Engineer: What is the target, and where on it does the binder sit? These are the two starting chains, each numbered from its first residue.
Target sequence: MIKVDNTYNDRPVSQPQTSENLASALGSFDAVIFDFDGTLADTSEQIISVARQVLSRFGLSRERFVDIPQLIGPPFPQAFELVFGYSSEQAQEITKQYRAIYSKLGRDAWPLFEGIDSMLHELKAAGKKLGVASSKRDHLLRRALEENEVEQVFDVILGKQDDSCEPKSQTLQNVINKLGIDASRCVMVGDRLYDVEAARACGIASIGVYYGKTAPCGELEQAGATFIVHSVEELKHALLS
Starting binder: SEEEAAEEAAFLDRLFERSLEVAEERGYSLSEVFRIKDDVFEELEERGGGGPEAYEEAEEEFERRLEALGN

The predicted pose of the binder on its target:
């Protein structure tokens, strides 16, 4: 057994498991909970594009554009304060303008990564419970899942209900509670350190994914992800053991 | 500088407004037009370009790519 010991909530991961060992360990999970942006959907390009447009209006110089991808993961408006140091009032106005532009992109704003659709259906057919826990606003999350024709495979879908400072761990805990599956049988799949931290706070395992290319090299390992995968195919094989 | 950032913000706004106009007029998806806009800007950025002449050249390149997108 190549799990990072038998507890998922207290133990830093000194080294993530190989994909071979991951598949063996993951055969024991009954529930799989996903982040959306950068995990299920290839949204980083559109998020960065819209954010760059708006942030340039708020004085962000080209030298800081390299930091814009850090906005993927934390919730808005707080992400603008965290990454760039804007005031709360500025972050709220930035968010308003961001959402006005983002809403115009239509269904091209959130294509699934290749292989995700088939993986979700195969997991469901194998009897797994599926959830989504996302910092994306709930109505946008639901529209994105519906437009990709995968909303019906999820047993629980929760995005943010408002712009409050509620942490992702609270959203994740609510998903776990609604799924009704013991925490030791749940795994969180995400692409940023925030997903790993939320999983730890809820006492569940995490799979860090790099195929979305949203996290800096090494971020997910340093955050203590229980397992690491580098492709949707690797994720699918591990989860369908 | 603040002046350079303001010039770039104005340039990005011109590309953005043109993108909205073209998508509506020609029936292109806004995400397709934004991809072209972003490619043009990122190529300018990669070569270290900036200032009024470079922005004008980039706007002309944007227009050329928009025409190539149509039949």
């Amino acid at each position: 057994m190549i799990k990072v010991d038998n507890t998922y909530n207290d133990r830093p991961v000194s080294q993530p498991q190989t994909s071979e060992n991951l598949a063996s360990a993951l055969g024991s999970f009954d529930a799989v909970i996903f982040d959306f942006d950068g995990t299920l959907a290839d949204t980083s390009e559109q998020i960065i594009s819209v954010a760059r447009q708006v942030l340039s209006r708020f004085g962000l110089s080209r030298e800081r554009f390299v930091d814009i991808p850090q906005l993927i993961g934390p919730p808005f408006p707080q992400a603008f304060e965290l990454v760039f140091g804007y005031s709360s009032e500025q972050a709220q106005e930035i968010t308003k303008q961001y959402r006005a532009i983002y809403s115009k992109l239509g269904r091209d704003a959130w294509p699934l990564f290749e292989g995700i659709d088939s993986m979700l259906h195969e997991l469901k057919a194998a009897g797994k419970k599926l959830g989504v826990a996302s910092s994306k606003r709930d109505h946008l999350l639901r529209r994105a899942l519906e437009e990709n024709e995968v909303e019906q495979v999820f047993d629980v879908i929760l995005g943010k209900q408002d712009d409050s400072c509620e942490p992702k761990s609270q959203t994740l805990q609510n998903v776990i509670n609604k799924l009704g599956i013991d925490a030791s049988r749940c795994v969180m799949v995400g692409d940023r350190l925030y997903d790993v931290e939320a999983a730890r706070a809820c006492g569940i395992a995490s799979i860090g994914v790099y195929y979305g290319k949203t996290a800096p090299c090494g971020e997910l390992e340093q955050a203590g992800a229980t397992f690491i995968v580098h492709s949707v195919e690797e994720l699918k094989h591990a989860l369908l053991s | 500088s603040e002046e350079e950032a303001a010039e770039e913000a104005a340039f990005l706004d011109r590309l953005f407004e043109r993108s909205l106009e073209v998508a509506e007029e020609r029936g292109y998806s806004l995400s397709e037009v934004f991809r072209i806009k972003d490619d043009v800007f990122e190529e300018l950025e990669e070569r270290g370009g900036g200032g009024p002449e470079a922005y004008e050249e980039a706007e002309e390149e944007f227009e050329r790519r928009l025409e190539a997108l149509g039949n």

Analyst: The target is HAD hydrolase, family IA, variant 3, from Fannyhessea vaginae, and the sequence may be one domain of it. HAD enzymes are a large superfamily, many of which remove phosphate groups.

The site is mostly helical. It mixes greasy residues (F65, I101, L105) with positive ones (R52, R57, R62, K104) and two acids, E45 and D108. The binder is a 71-residue minibinder that meets it with its first two helices. Everything here is computed, not measured: the structures are models, and each verdict reflects how favorably a structure prediction model judges that variant's interface.

Engineer: Start with helix 2 of the binder. How does L30E change affinity for the target?

Analyst: Probably lowers it, by a large margin. In the reference, the binder's L30 rests against the target's K104 and L105. With E30 the model finds no placement it trusts, so there are no new contacts to read. Glutamate could in principle pair with K104, but a likely reason for the failure is that a charged side chain is a poor partner for L105. The reference keeps L30.

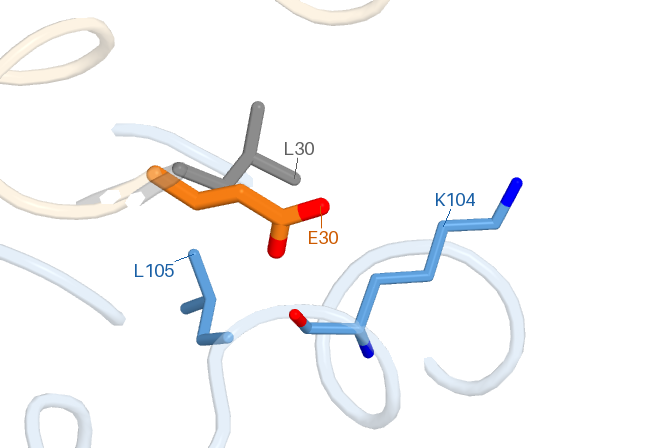
L30E with the variant laid onto the earlier design's pose: old side chain gray, new one orange, target residues K104 and L105 blue. These views use one predicted model apiece and draw its polar contacts as dashes; the text counts only contacts that most of the models share.

Engineer: On helix 1, would you expect D13T to help this binder engage the target?

Analyst: No, it should hinder engagement badly. The binder's D13 hydrogen-bonds to the target's Q53 and forms a salt bridge with R57. Threonine is polar but uncharged, so it cannot replace that salt bridge, which may be why the model no longer settles on a pose. D13 stays.

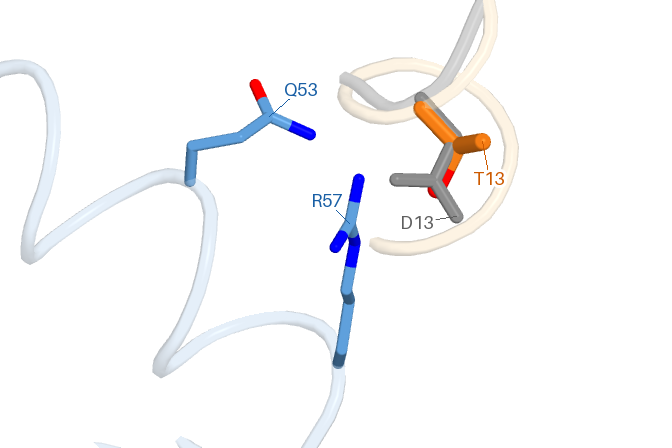
D13T laid onto the earlier design's pose, with target residues Q53 and R57.

Engineer: One turn back along helix 1, rate L12K: helps, hurts, or neutral?

Analyst: Hurts, and the predicted loss is large. L12 sits against the target's F65, while its backbone hydrogen-bonds to Q53. Lysine has a backbone too, so the side chain is the likelier problem: it puts a positive charge where a greasy group met an aromatic ring. No reliable pose comes back, and the reference is unchanged.

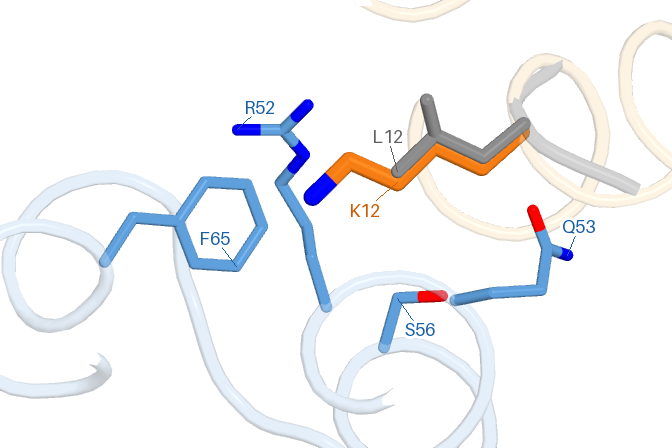
L12K laid onto the earlier design's pose, with target residues R52, Q53, S56 and F65.

Engineer: How does A9F, also on helix 1, change affinity for the target?

Analyst: Probably lowers it a great deal. The binder's A9 lies against S56, a small residue on a target helix. Phenylalanine is far larger, and the space beside S56 probably cannot take it while the helices stay this close. The model has no confidence in where the variant docks, so A9 remains.

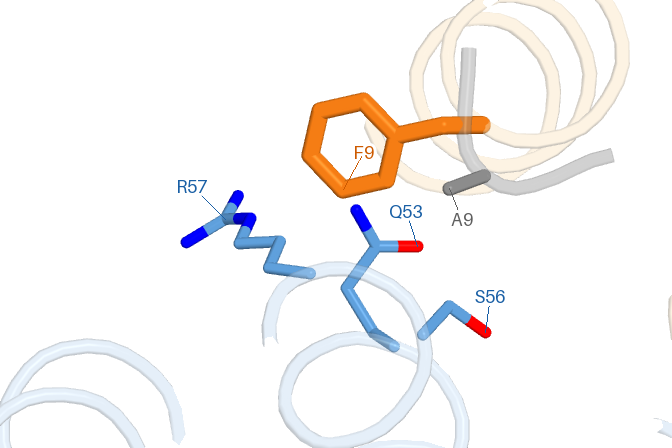
A9F, with target residues Q53, S56 and R57.

Engineer: Back to helix 2, at a position with no steady target contact. Would you expect E32K to help this binder engage the target?

Analyst: Yes, it should help. E32 touches nothing consistently, and K32 only grazes the target's D108, so contacts explain little of the gain. One plausible reason is charge: a negative side chain near an acidic target residue becomes a positive one. E32K is carried forward, and the reference now has K32.

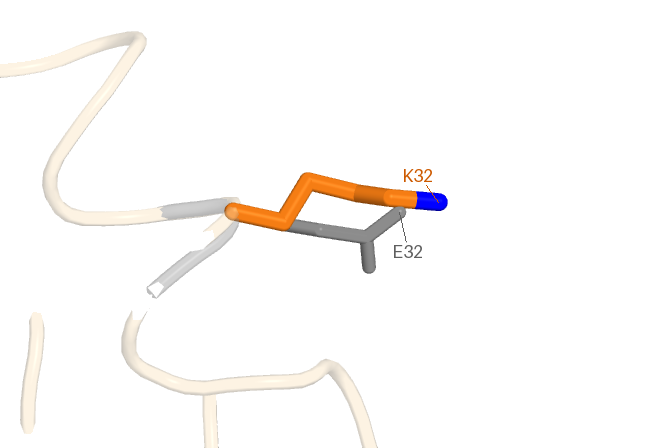
E32K, where no target residue is close enough to be drawn.

Engineer: With K32 in place, rate L12K again: helps, hurts, or neutral?

Analyst: Hurts, again with a large predicted drop. In this reference, L12's listed contact is its backbone hydrogen bond to the target's Q53. The lysine variant once more has no dependable pose. The same inference holds, that a charged side chain suits this spot poorly, and K32 does not rescue it. L12 stays.

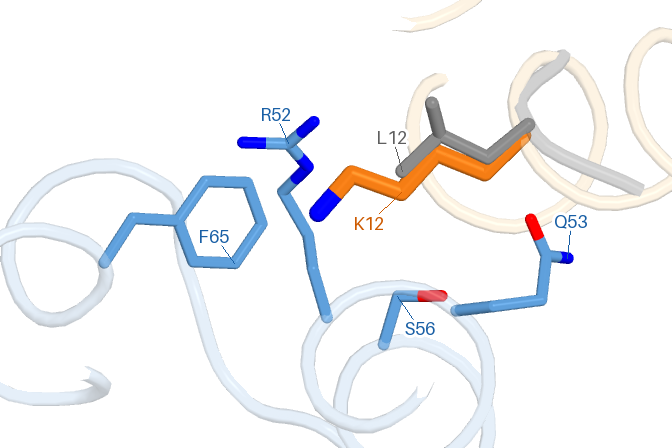
L12K in the K32 background, laid onto the earlier design's pose, with target residues R52, Q53, S56 and F65.

Engineer: How does F41I, on helix 2, change affinity for the target?

Analyst: Probably lowers it. F41 of the binder covers the target's R52 and F65, whereas I41 just grazes R52. Elsewhere, the L12 backbone bond to Q53 and the salt bridge from the binder's E42 to R52 disappear. The binder's R35 gains contact with the target's E45 and a hydrogen bond to the backbone of D108, but that does not make up the difference. Isoleucine is smaller and has no aromatic ring, so it probably covers this patch less well. F41 is kept.

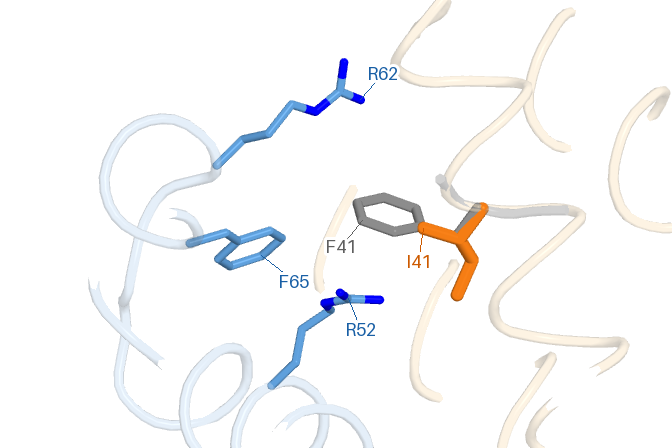
F41I, with target residues R52, R62 and F65.

Engineer: Would you expect E45D, near the end of helix 2, to help this binder engage the target?

Analyst: No, predicted engagement seems about the same. The binder's E45 lies against the target's R62. D45 does too and adds a salt bridge, while F41 also comes to rest on R62. Both side chains are acidic, which probably explains why the swap is tolerated; why the extra contacts bring no gain is not clear from the model. The reference keeps its glutamate.

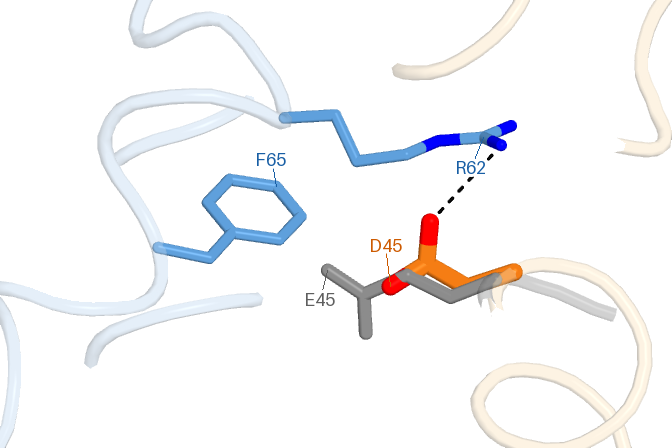
E45D, with target residues R62 and F65.

Engineer: Rate F16Y, on helix 1: helps, hurts, or neutral?

Analyst: Neutral, as predicted. F16 sits against the target's Q53 and I101, and Y16 keeps both contacts. The aromatic ring is preserved, and the added hydroxyl seems neither to cost nor to earn anything. F16 stays in the reference.

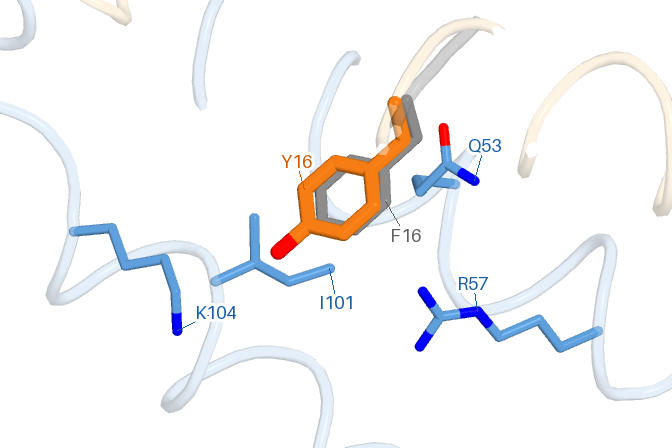
F16Y, with target residues Q53, R57, I101 and K104.

Engineer: Near the start of helix 1, how does E8L change affinity for the target?

Analyst: Probably lowers it sharply. The binder's E8 touches the target's R62 and forms a salt bridge with it. L8 still touches R62 and reaches F65 as well, but it has no charge to offer the arginine. The binder's E45 picks up a salt bridge with R62, yet the L12 backbone bond to Q53 is lost. The missing charge at position 8 is the likeliest cause. E8 stays.

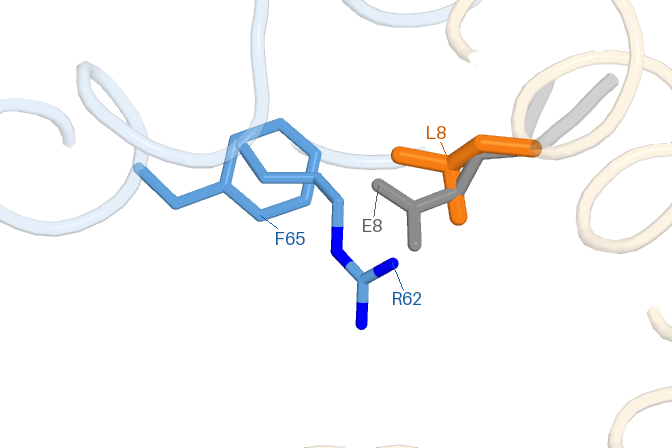
E8L, with target residues R62 and F65.

Engineer: At the start of helix 2, would you expect S31A to help this binder engage the target?

Analyst: Yes, it should help. S31 hydrogen-bonds to the target's D108 and rests on A109. A31 gives up the serine hydroxyl, but it lies against Q46, D108 and A109, and its backbone hydrogen-bonds to Q46. A small nonpolar side chain probably suits close contact with A109. S31A is carried forward, so the reference now has K32 and A31.

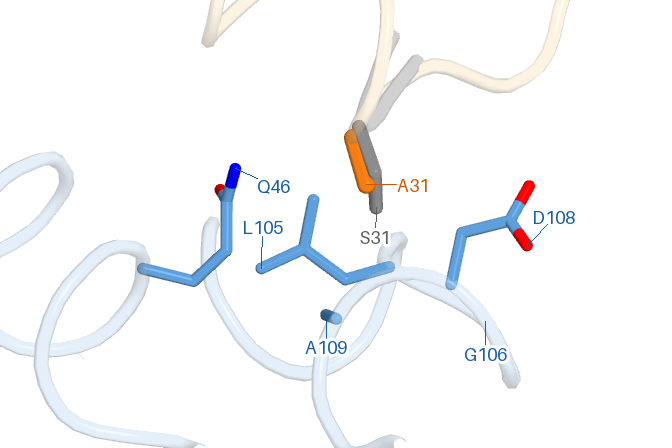
S31A, with target residues Q46, L105, G106, D108 and A109.

Engineer: Rate K37Q, further along helix 2: helps, hurts, or neutral?

Analyst: Hurts, with a large predicted loss. That is hard to read from the contacts, since K37 only skims the target's S49 and Q53, and Q37 still skims S49. The L12 backbone bond to Q53 also goes. Glutamine removes a positive charge, but nothing in the modelled contacts shows why that would matter so much. K37 stays.

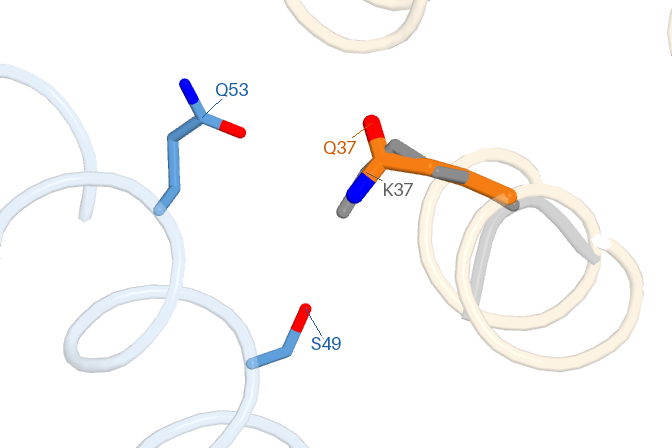
K37Q, with target residues S49 and Q53.

Engineer: Position 12 again, with an aromatic this time. How does L12F change affinity for the target?

Analyst: Probably lowers it. This happens despite more contact: F12 lies against the target's R52, S56 and F65 and keeps the backbone hydrogen bond to Q53. The contacts alone would suggest a gain, so they do not explain the result. The extra bulk may carry a cost that a contact list does not show. L12 remains.

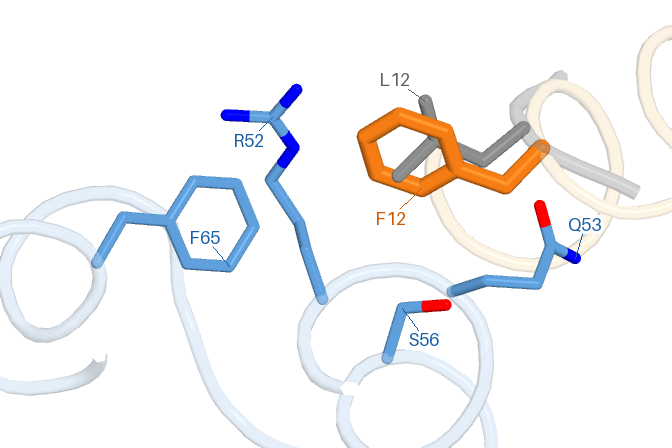
L12F, with target residues R52, Q53, S56 and F65.

Engineer: Would you expect L20M, toward the end of helix 1, to help this binder engage the target?

Analyst: No, predicted engagement seems unaffected. L20 only skims the target's K104, and M20 makes fuller contact with it. Both side chains are nonpolar and similar in size, so a small effect is unsurprising. The reference keeps L20.

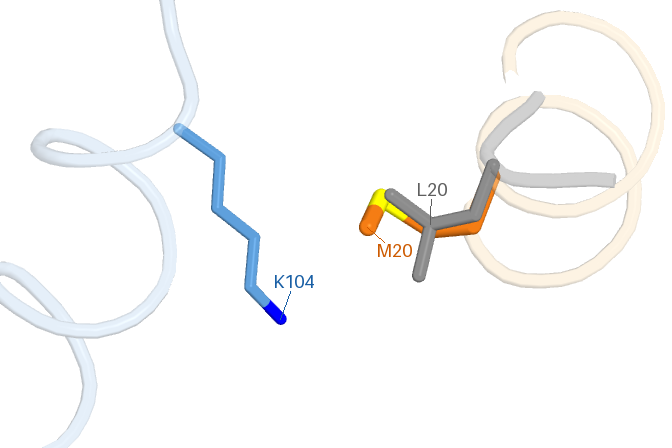
L20M, with target residue K104.

Engineer: E8L once more, now with A31 present. Helps, hurts, or neutral?

Analyst: Hurts, and again the predicted loss is large. E8's salt bridge with the target's R62 is replaced by L8 touching R62 and F65. L12 gains contact with F65, and the binder's E45 forms a salt bridge with R62. Against that, L30 comes off K104, and A31 loses both its backbone bond to Q46 and its contact with A109. As before, the lost charge facing R62 is the likely root. E8 stays.

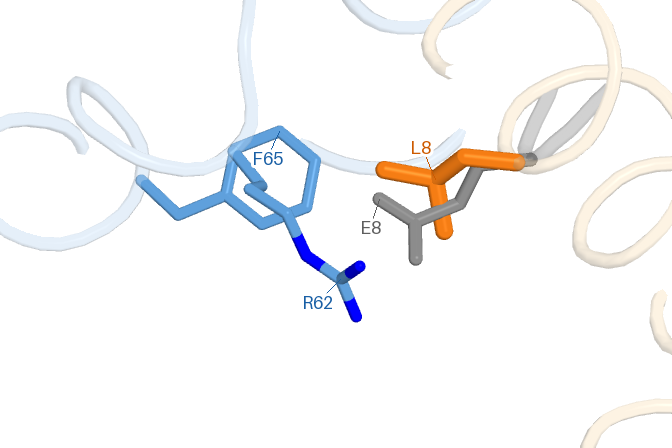
E8L in the background with A31, with target residues R62 and F65.

Engineer: How does F16M change affinity for the target?

Analyst: Probably lowers it. F16 touches the target's Q53 and I101, while M16 keeps only Q53. A31 also loses its backbone bond to Q46 and its contact with A109. Methionine is greasy but not aromatic, and since tyrosine was tolerated here, the ring is probably what matters. F16 is kept.

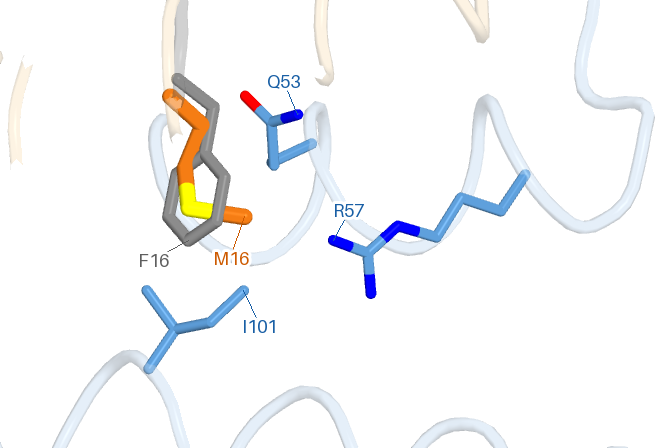
F16M, with target residues Q53, R57 and I101.

Engineer: Would you expect A5F, close to the start of helix 1, to help this binder engage the target?

Analyst: No, it should hinder engagement. A5 grazes S61 in a target loop, and F5 sits squarely against it. More contact does not help here, perhaps because a large greasy ring gains little from a small polar serine. A5 stays.

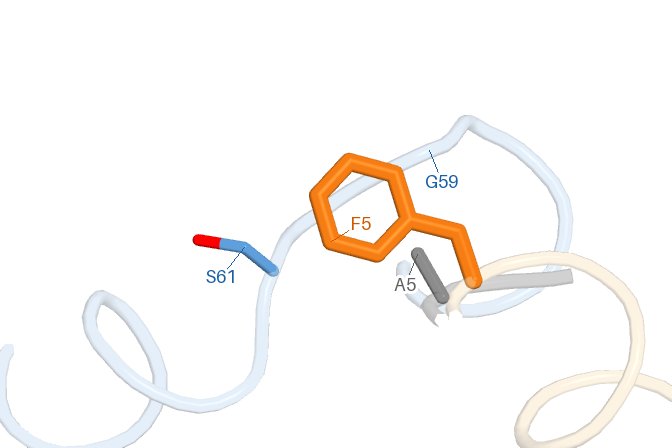
A5F, with target residues G59 and S61.

Engineer: Which design comes out best overall?

Analyst: The reference with both carried changes, E32K and S31A, which is predicted to be better than the start, with a confident modelled interface. Whether it binds in reality is unknown.
Best design: SEEEAAEEAAFLDRLFERSLEVAEERGYSLAKVFRIKDDVFEELEERGGGGPEAYEEAEEEFERRLEALGN

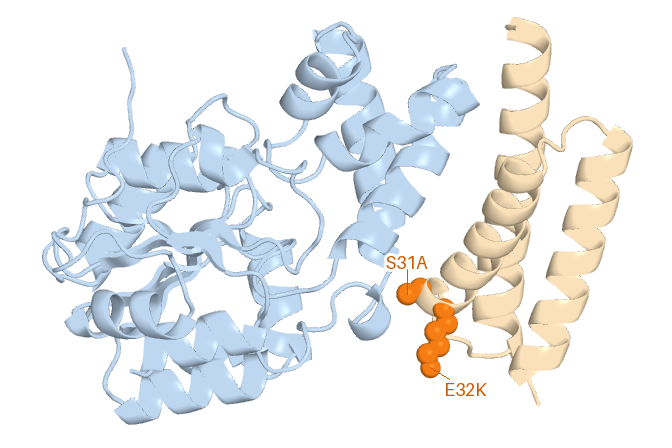
The whole final complex, target pale blue and binder pale orange, with the side chains that differ from the start as orange spheres.

Engineer: So what does this target want from a binder?

Analyst: The predictions favor acids facing the target's arginines. E8 opposite R62 and D13 opposite R57 both look costly to neutralize, while position 45 accepts either acid against R62. D38 and E42 pair with R52 in the model, though no change tests them directly.

Between those charges, the greasy contacts need the right shape. Position 16 favors an aromatic ring, phenylalanine or tyrosine, against I101. Position 41 favors phenylalanine over isoleucine. Leucine is the best choice tried at position 12, ahead of phenylalanine and well ahead of lysine. L30 should not become an acid beside L105, and F34, which is untested, covers I101 and L105.

Where the chains run close, small residues are favored: alanine at 9 beside S56, at 5 near S61, and at 31 against A109. Near the acidic D108, lysine at 32 is preferred to glutamate. K37 also seems worth keeping, though the model does not show why.

What to avoid is a lost charge opposite an arginine, a charge placed in a greasy contact, or a bulky ring where alanine fits. Added contact is not a reliable guide either: L12F and A5F both touch more of the target and are still predicted to be worse.